Side-chain swaps in a minibinder against a bAvd-like protein

The binder covered a helical surface of a bacterial bAvd-like domain-containing protein, where aromatic and aliphatic side chains lay among acidic and basic ones. The binder was an 87-residue miniprotein that presented its second and third helices to this surface.

Target sequence: MNIKSSPKLSQIAIKIMSAYTYWSDLTRFIPKMRRYSLGIKIDTSFSDLIELISIAQFSTGERRVDALGRAITKNDVLKFLLYSLQELGGMEMKKFLDLSEKLEEIGQMLYGWKNQAQKQTAQMIK

Starting binder sequence: MSDVVAELKRLLRELNQLMREVDNPEFQHRLRFLRALVLMFLRRIRRRDDDDDDDDSEDDEEDARRLARLVGRQIDWFEDRYNEERQ

The predicted pose of the binder on its target:
């Protein structure tokens, strides 16, 4: 499949990697008790989000729409996991707010891309 | 600090109103998260009112203003999307 990254796909991937890199740099400051439980879940969730964007990038039609819906869900779960970590004292408020802003922007981009993919899928069927 | 508390309380009322109006379950989930954030900060401010350490109040005020801007932008985004769904 000859896929050239769309501007939207590239922008979303860049934003996700920015958030993931930011998170990765924070892991050494997370208390050990949280790092190897909630911290691993958060890290896995970032990794899963990257995978879903890759699937969406190399798919079309309903498969692309499905991958984007799953990415939106994963992004929402990630926000709640980070909130939980902050509430448990494992993350500073300023760092949590930084990540929250990044993830809210990512969520808006995912929603827009999903809507675009749904419209394109409907046009292909007709 | 009282200005930002008033703003957070206003945002909470707006979020509660949106949650009553919006039927979309996905939007409900995200609105509940924003509401949880506002409530978390209002609880933090109440605890700090009972504390004599004033050095942290400037950082808390800035964090609260930052949260208020984040929530406000998200409310505007949701209102735009909700209006689009209804047309």
């Amino acid at each position: 499949m000859n896929i050239k990254s769309s501007p939207k796909l590239s922008q979303i991937a860049i934003k996700i990697m920015s958030a993931y890199t930011y998170w990765s740099d924070l892991t050494r400051f997370i208390p050990k008790m949280r790092r190897y439980s909630l911290g691993i879940k958060i890290d896995t969730s970032f990794s899963d989000l990257i995978e879903l964007i890759s699937i969406a990038q190399f798919s079309t039609g309903e498969r692309r729409v499905d991958a984007l819906g799953r990415a939106i869900t994963k992004n929402d779960v990630l926000k709640f996991l980070l909130y939980s970590l902050q509430e448990l004292g494992g993350m500073e408020m300023k760092k949590f707010l930084d990540l929250s802003e990044k993830l809210e922007e990512i969520g808006q981009m995912l929603y827009g891309w999903k809507n675009q993919a749904q419209k394109q899928t409907a046009q292909m069927i007709k | 600090m009282s200005d930002v508390v008033a703003e957070l309380k206003r945002l909470l009322r707006e979020l509660n109103q949106l949650m009553r109006e919006v039927d979309n379950p996905e939007f409900q989930h995200r609105l509940r998260f924003l509401r949880a954030l506002v409530l978390m900060f209002l609880r933090r401010i109440r605890r700090r009112d009972d504390d004599d350490d004033d050095d942290d109040s400037e950082d808390d005020e800035e964090d609260a203003r930052r949260l208020a801007r984040l929530v406000g932008r998200q409310i505007d985004w949701f209102e735009d999307r909700y209006n689009e769904e209804r047309q």

The structures and effects described here were all computed, and none was confirmed by experiment. Each design added a pair of swaps to the best design so far, initially the starting binder, and was compared with it.

D63I with L70I was likely a wash for predicted binding. On the binder's third helix, Asp63 had formed a salt bridge with target Lys94 and touched Met93 and Leu97. Ile63 lay against Met93 and Lys94, while binder Asp59 took over the salt bridge, which may have compensated. Ile70 kept the leucine's contact with target Glu101 but not Glu104. Neither swap was retained.

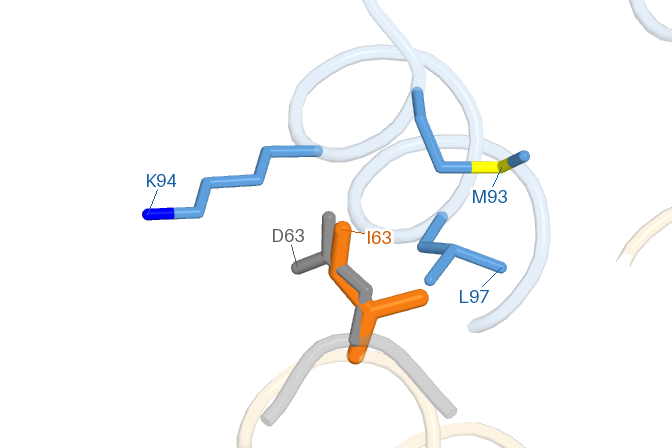
D63I beside target Met93, Lys94 and Leu97, with the old side chain in gray, the new one in orange and target residues in blue. Here and below, any dashes link polar atoms that lie close in one sampled model; the text follows the consensus of the predictions, so the two can differ.

Against the starting binder, D63V with W77S lost heavily on predicted binding. The model could not place this design reliably, so its contacts were unknown. Trp77, on the third helix, had rested against target Gln108 and Tyr111. Since isoleucine had been tolerated at 63, replacing the broad tryptophan ring with a small serine was the more plausible cause. The pair was discarded.

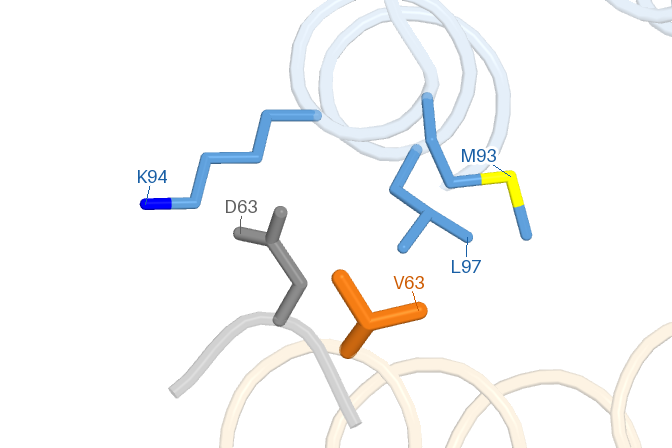
D63V with target Met93, Lys94 and Leu97.

R66N and Q74Y modified the third helix, and predicted affinity fell sharply. Arg66 had paired with target Asp98 and Glu101, whereas the short, neutral Asn66 only grazed Leu97. Tyr74 still met target Glu104 but lacked the glutamine's hydrogen bond to Gln108. Binder Arg69 and Arg73 picked up Glu101, apparently without making good these losses, and the starting binder remained the best.

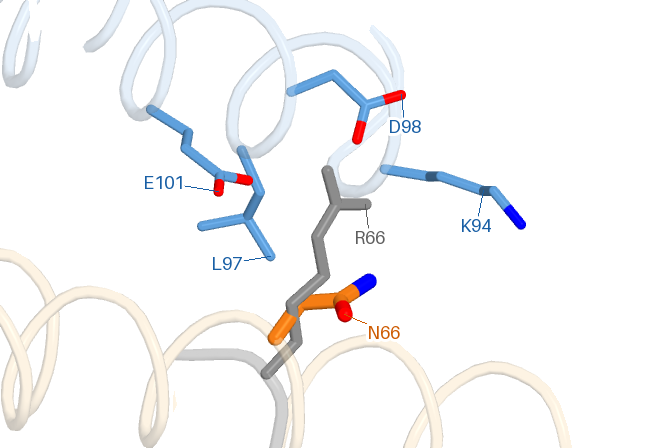
R66N with target Lys94, Leu97, Asp98 and Glu101.

With R32A and R81Q, the binder was predicted to hold the target more avidly. Position 32, on the second helix, made no lasting contact as either arginine or alanine. Near the end of the third helix, Gln81 lay against target Tyr111 just as Arg81 had. The contacts therefore did not explain the gain. Both swaps were carried forward in the new best design so far.

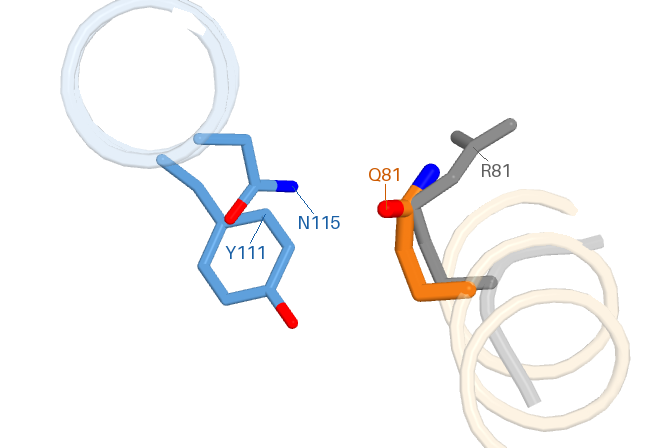
R81Q with target Tyr111 and Asn115.

In silico, R66E with Q81L lowered affinity for the target. Glu66 still touched target Leu97, but placed a negative charge beside Asp98 and Glu101, the former partners of Arg66. Binder Asp63 also lost its salt bridge to Lys94. Because Leu81 preserved the contact with target Tyr111, charge repulsion was the likelier explanation. Neither swap was kept.

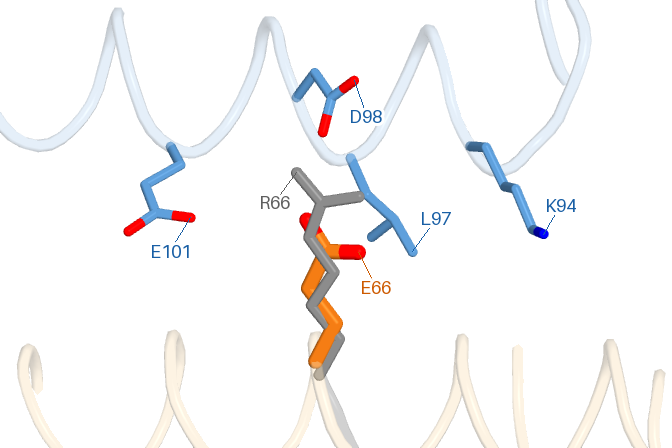
R66E with target Lys94, Leu97, Asp98 and Glu101.

Introduced into the binder, M40R and Q74H gave a severely compromised predicted affinity. Met40, on the second helix, had touched target Tyr83, Glu87 and Met93. Arg40 formed a salt bridge with Glu87 but left Met93, as did binder Arg44. His74 hydrogen-bonded to target Glu104 and Gln108. The new polar bonds may not have repaid the lost nonpolar contact and a broken salt bridge between binder Arg30 and target Asp76. The design was set aside.

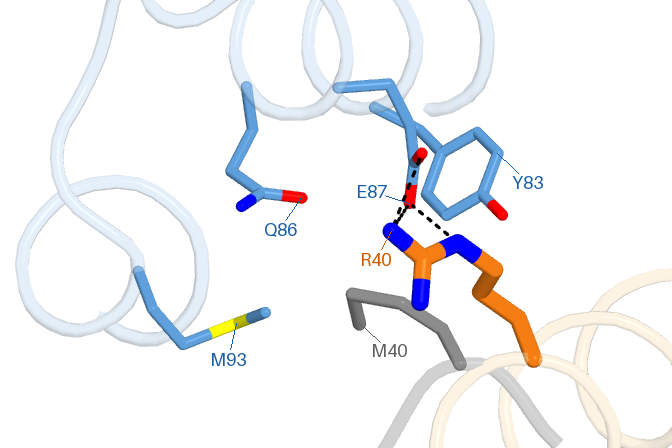
M40R with target Tyr83, Gln86, Glu87 and Met93.

F41H with Q74M was likely a major setback. On the second helix, His41 met target Met93 as Phe41 had, though with a more polar ring, and binder Leu37 lost touch with Tyr83. Met74 stayed against target Glu104, as the glutamine had. The contacts changed too little to account clearly for so large a fall, and both swaps were dropped.

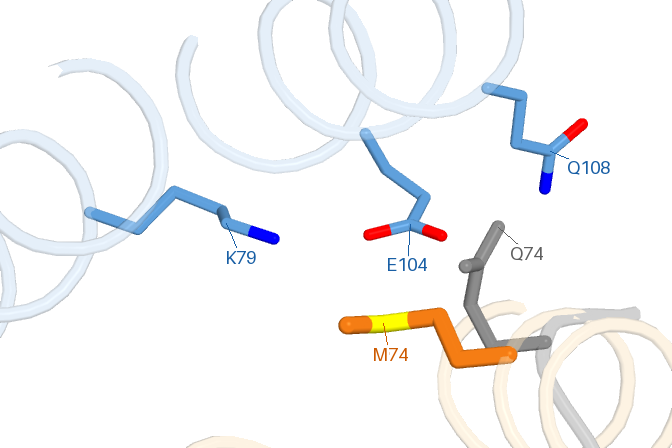
Q74M with target Lys79, Glu104 and Gln108.

Against the best design so far, F33I with R73A likely lost by a wide margin. Phe33, on the second helix, had nestled among target Lys79, Phe80 and Tyr83. The smaller, branched Ile33 touched only Asp76, and binder Met40 came away from Met93. Arg73 had merely brushed target Glu101, so the vacated aromatic site probably mattered more than the change to alanine. The pair was rejected.

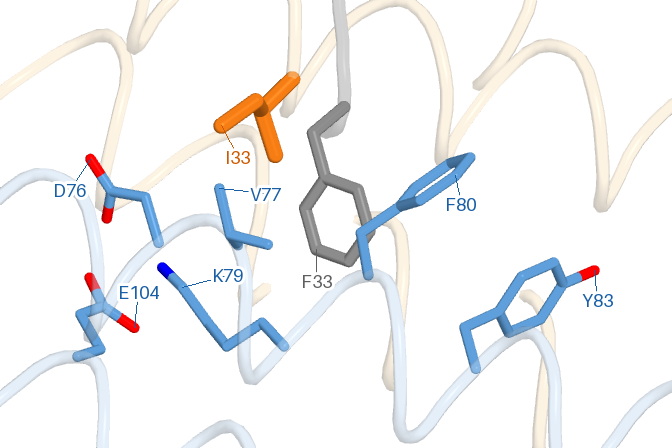
F33I with target Asp76, Lys79, Phe80 and Tyr83.

F33Q and R43N altered the second helix, and computed affinity fell. Gln33 hydrogen-bonded to target Lys79 and the backbone of Asp76, but gave up Phe80 and Tyr83. Asn43 lost only the arginine's faint contacts with target Tyr83 and Glu87. Hydrogen bonds seemed a poor substitute for an aromatic ring at 33, and neither swap was adopted.

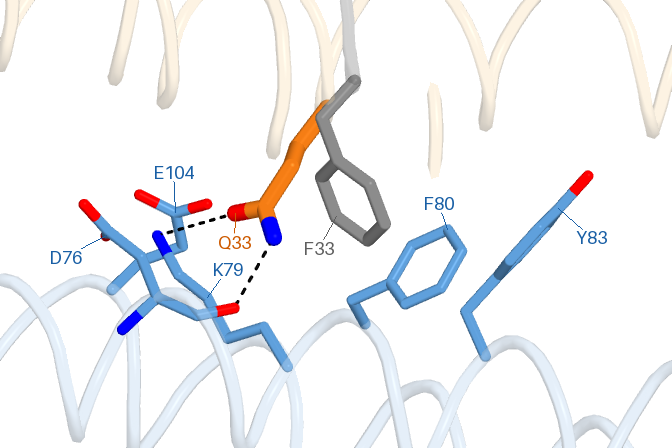
F33Q with target Asp76, Lys79, Phe80 and Tyr83.

With H29R and R30P, the binder was expected to bind more avidly. In the best design so far, His29 had no stable partner and Arg30 formed a salt bridge with target Asp76. Arg29 now supplied that bridge and also lay against Phe80, while Pro30 only skimmed Asp76 and Lys79. Binder Phe33 exchanged Tyr83 for Phe96, and Gln74 gained a hydrogen bond to Glu104. An arginine reaching both an acid and an aromatic ring plausibly helped, although the swaps were not tested separately. Both were carried forward in the new best design so far.

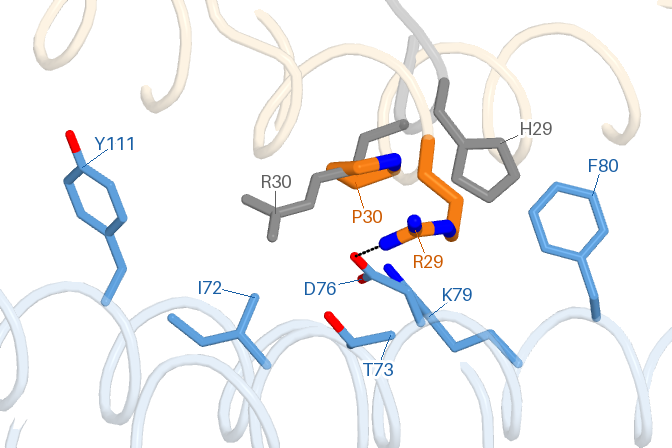
H29R and R30P with target Asp76, Lys79 and Phe80.

In silico, M40Q with D50A left affinity essentially unaltered. Gln40 kept the methionine's contact with target Tyr83 and gave up Met93 for hydrogen bonds to Gln86 and Glu87. This looked like an even trade at a spot bordered by both polar and nonpolar groups. Position 50 had no regular partner before or after. The best design so far stood.

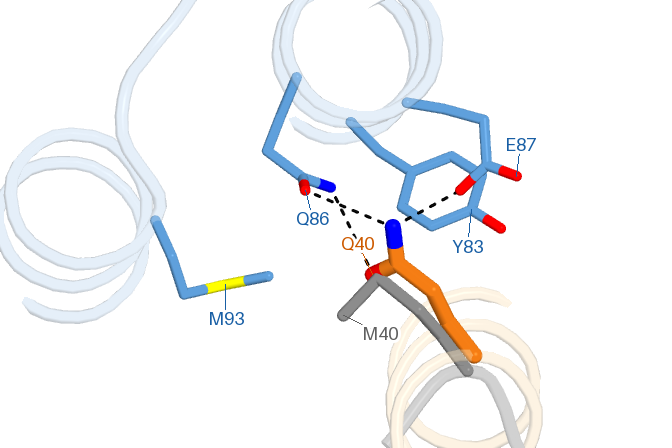
M40Q with target Tyr83, Gln86, Glu87 and Met93.

Introduced together, F41Y and R66V gave a compromised predicted affinity. Tyr41 no longer met target Met93. Val66 retained Leu97 but could not pair with Asp98 or Glu101. As with asparagine and glutamate at 66, the result suggested that this acidic patch favored a positive charge. The swaps were not kept.

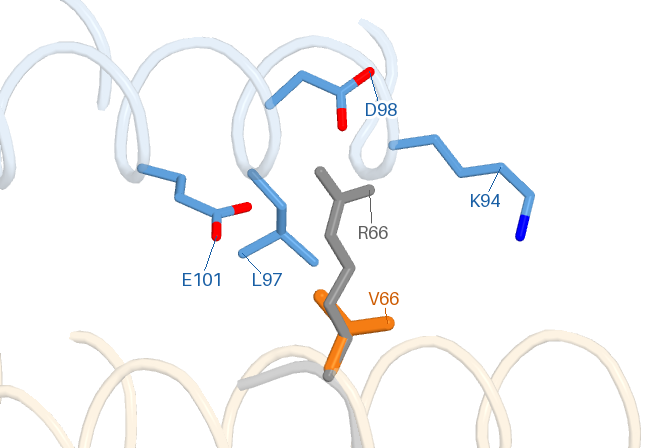
R66V with target Lys94, Leu97, Asp98 and Glu101.

E62M with W77R was likely a large setback. On the third helix, Met62 lost the glutamate's salt bridge to target Lys94. Arg77 reached Gln108 but not Tyr111, and binder Gln74 lost its hydrogen bond to Glu104. Together with the serine design, this suggested a need for the tryptophan ring, though neither design isolated it. The pair was discarded.

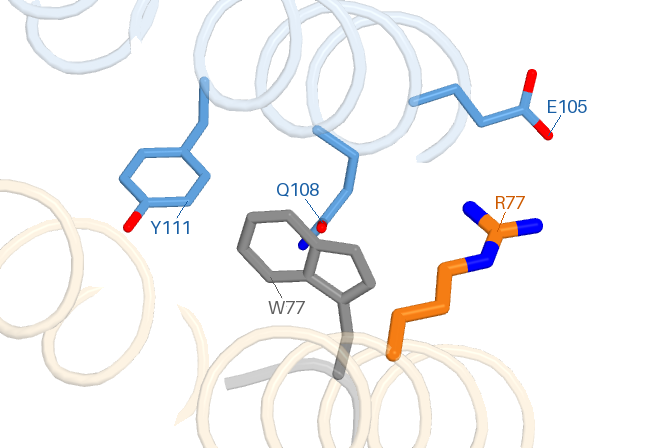
W77R with target Glu105, Gln108 and Tyr111.

Against the best design so far, D63N with Q74S tied on predicted binding. Asn63 stayed against target Met93 and Leu97, but both it and binder Glu62 were left without a salt bridge to Lys94, suggesting that those bridges were dispensable. Ser74 lost Gln108 yet still hydrogen-bonded to target Glu104, so a small polar group appeared sufficient there. Neither swap was carried forward.

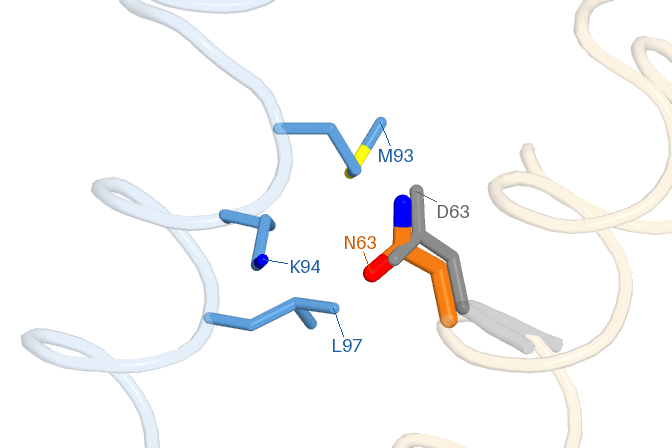
D63N with target Met93, Lys94 and Leu97.

F27Y and F41A modified the second helix, and predicted affinity held steady. Tyr27 lay against target Tyr111 as Phe27 had, while Ala41 no longer reached Met93. Binder Ala36 and Arg43 engaged Tyr83 in place of Leu37, and Gln81 left Tyr111 as the backbone of Glu26 bonded to it. Either the ring at 41 contributed little or these rearrangements offset its loss. The best design so far was unchanged.

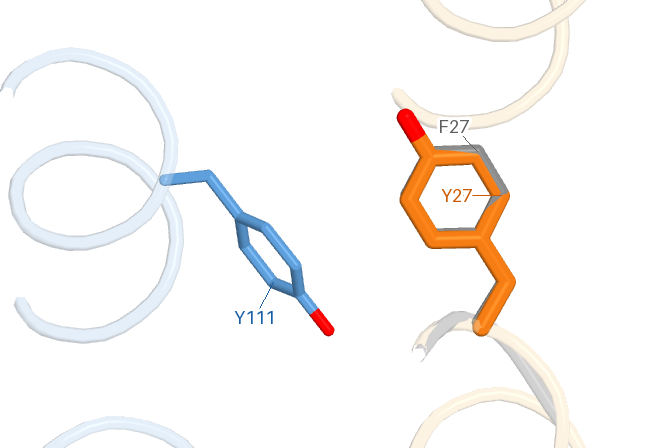
F27Y with target Tyr111.

With F33H and L34A, the binder was predicted to bind less avidly. His33 preserved contacts with target Lys79 and Phe80 but lost Phe96, and Ala34 gave up the leucine's marginal contact with Glu104. A smaller, more polar ring probably suited the aromatic site less well. Both swaps were rejected.

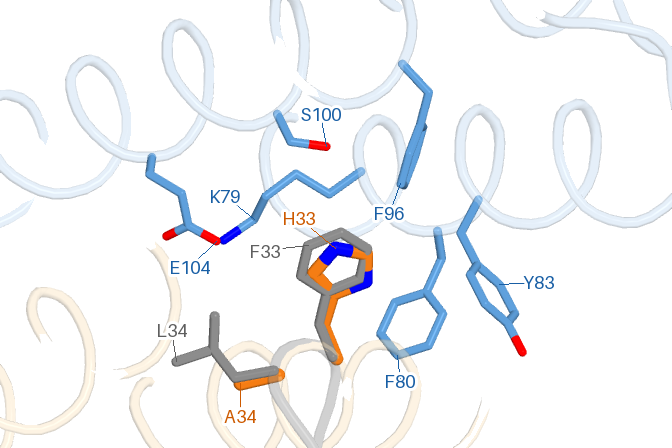
F33H and L34A with target Lys79, Phe80, Phe96 and Glu104.

In silico, L34F with D63E lowered affinity. Phe34 made fuller contact with target Glu104, while binder Gln74 lost its hydrogen bond to that residue. Glu63 kept Met93 but lost Leu97 and the Lys94 salt bridge, and binder Glu62 lost its bridge too. Since similar losses had been tolerated earlier, a nonpolar ring crowding Glu104 was a possible cause. The design was set aside.

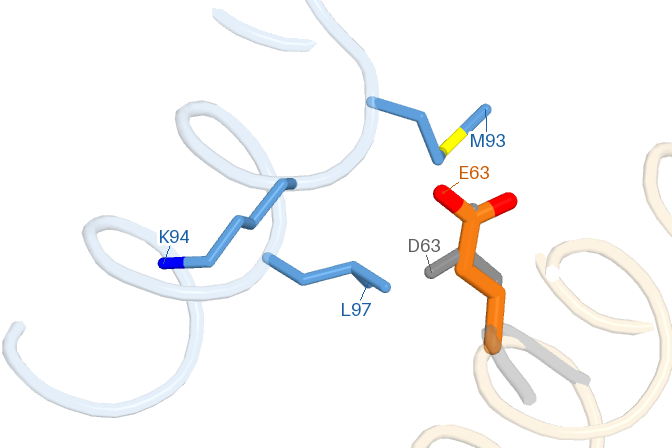
D63E with target Met93, Lys94 and Leu97.

Introduced into the binder, F33M and M40V gave a greatly compromised predicted affinity. Met33 touched target Phe80 and Tyr83 instead of Lys79, Phe80 and Phe96, and binder Arg29 lay less closely against Asp76. The short Val40 kept Tyr83 but lost Met93, without the hydrogen bonds that glutamine had offered. Nonpolar character alone seemed insufficient for this pair of positions, and neither swap was kept.

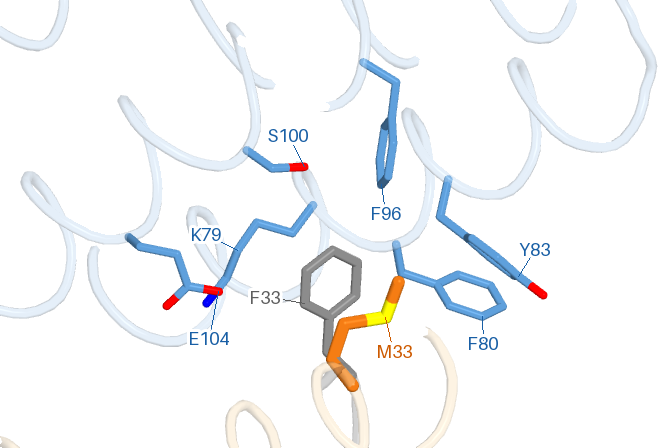
F33M with target Lys79, Phe80, Tyr83 and Phe96.

The best design overall carried H29R, R30P, R32A and R81Q. It was predicted to bind far better than the starting binder, and its interface was modelled with confidence.

Final binder sequence: MSDVVAELKRLLRELNQLMREVDNPEFQRPLAFLRALVLMFLRRIRRRDDDDDDDDSEDDEEDARRLARLVGRQIDWFEDQYNEERQ

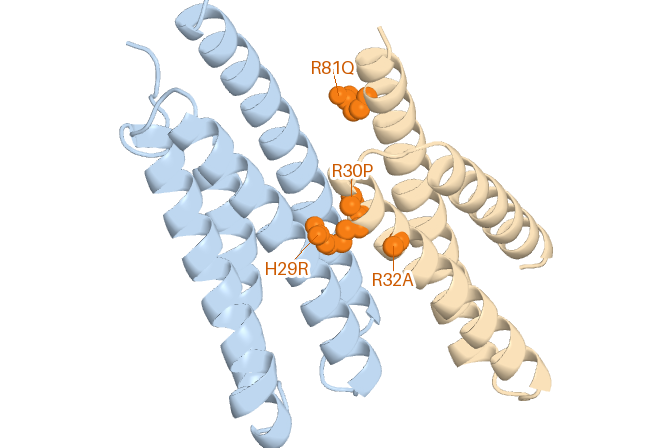
The final complex, with the target in pale blue, the binder in pale orange and the side chains that differ from the start as orange spheres.

Although swaps were always tested in pairs, the predictions favored a consistent arrangement. The binder's second helix did best with Phe33 against target Lys79, Phe80 and Phe96, and with Arg29, accompanied by Pro30, at Asp76 and Phe80. Leu37, never varied, covered target Tyr83 and Phe96, and position 40 accepted a long, neutral methionine or glutamine beside Tyr83. On the third helix, the predictions favored Arg66 for target Asp98 and Glu101, glutamine or serine at 74 to hydrogen-bond with Glu104, and Trp77 against Gln108 and Tyr111. Binder positions 27 and 63 allowed some variation, as did 41 with alanine. The predictions argued against replacing Phe33 or Trp77, a neutral or acidic residue at 66, arginine or valine at 40, and tyrosine, histidine or methionine at 74.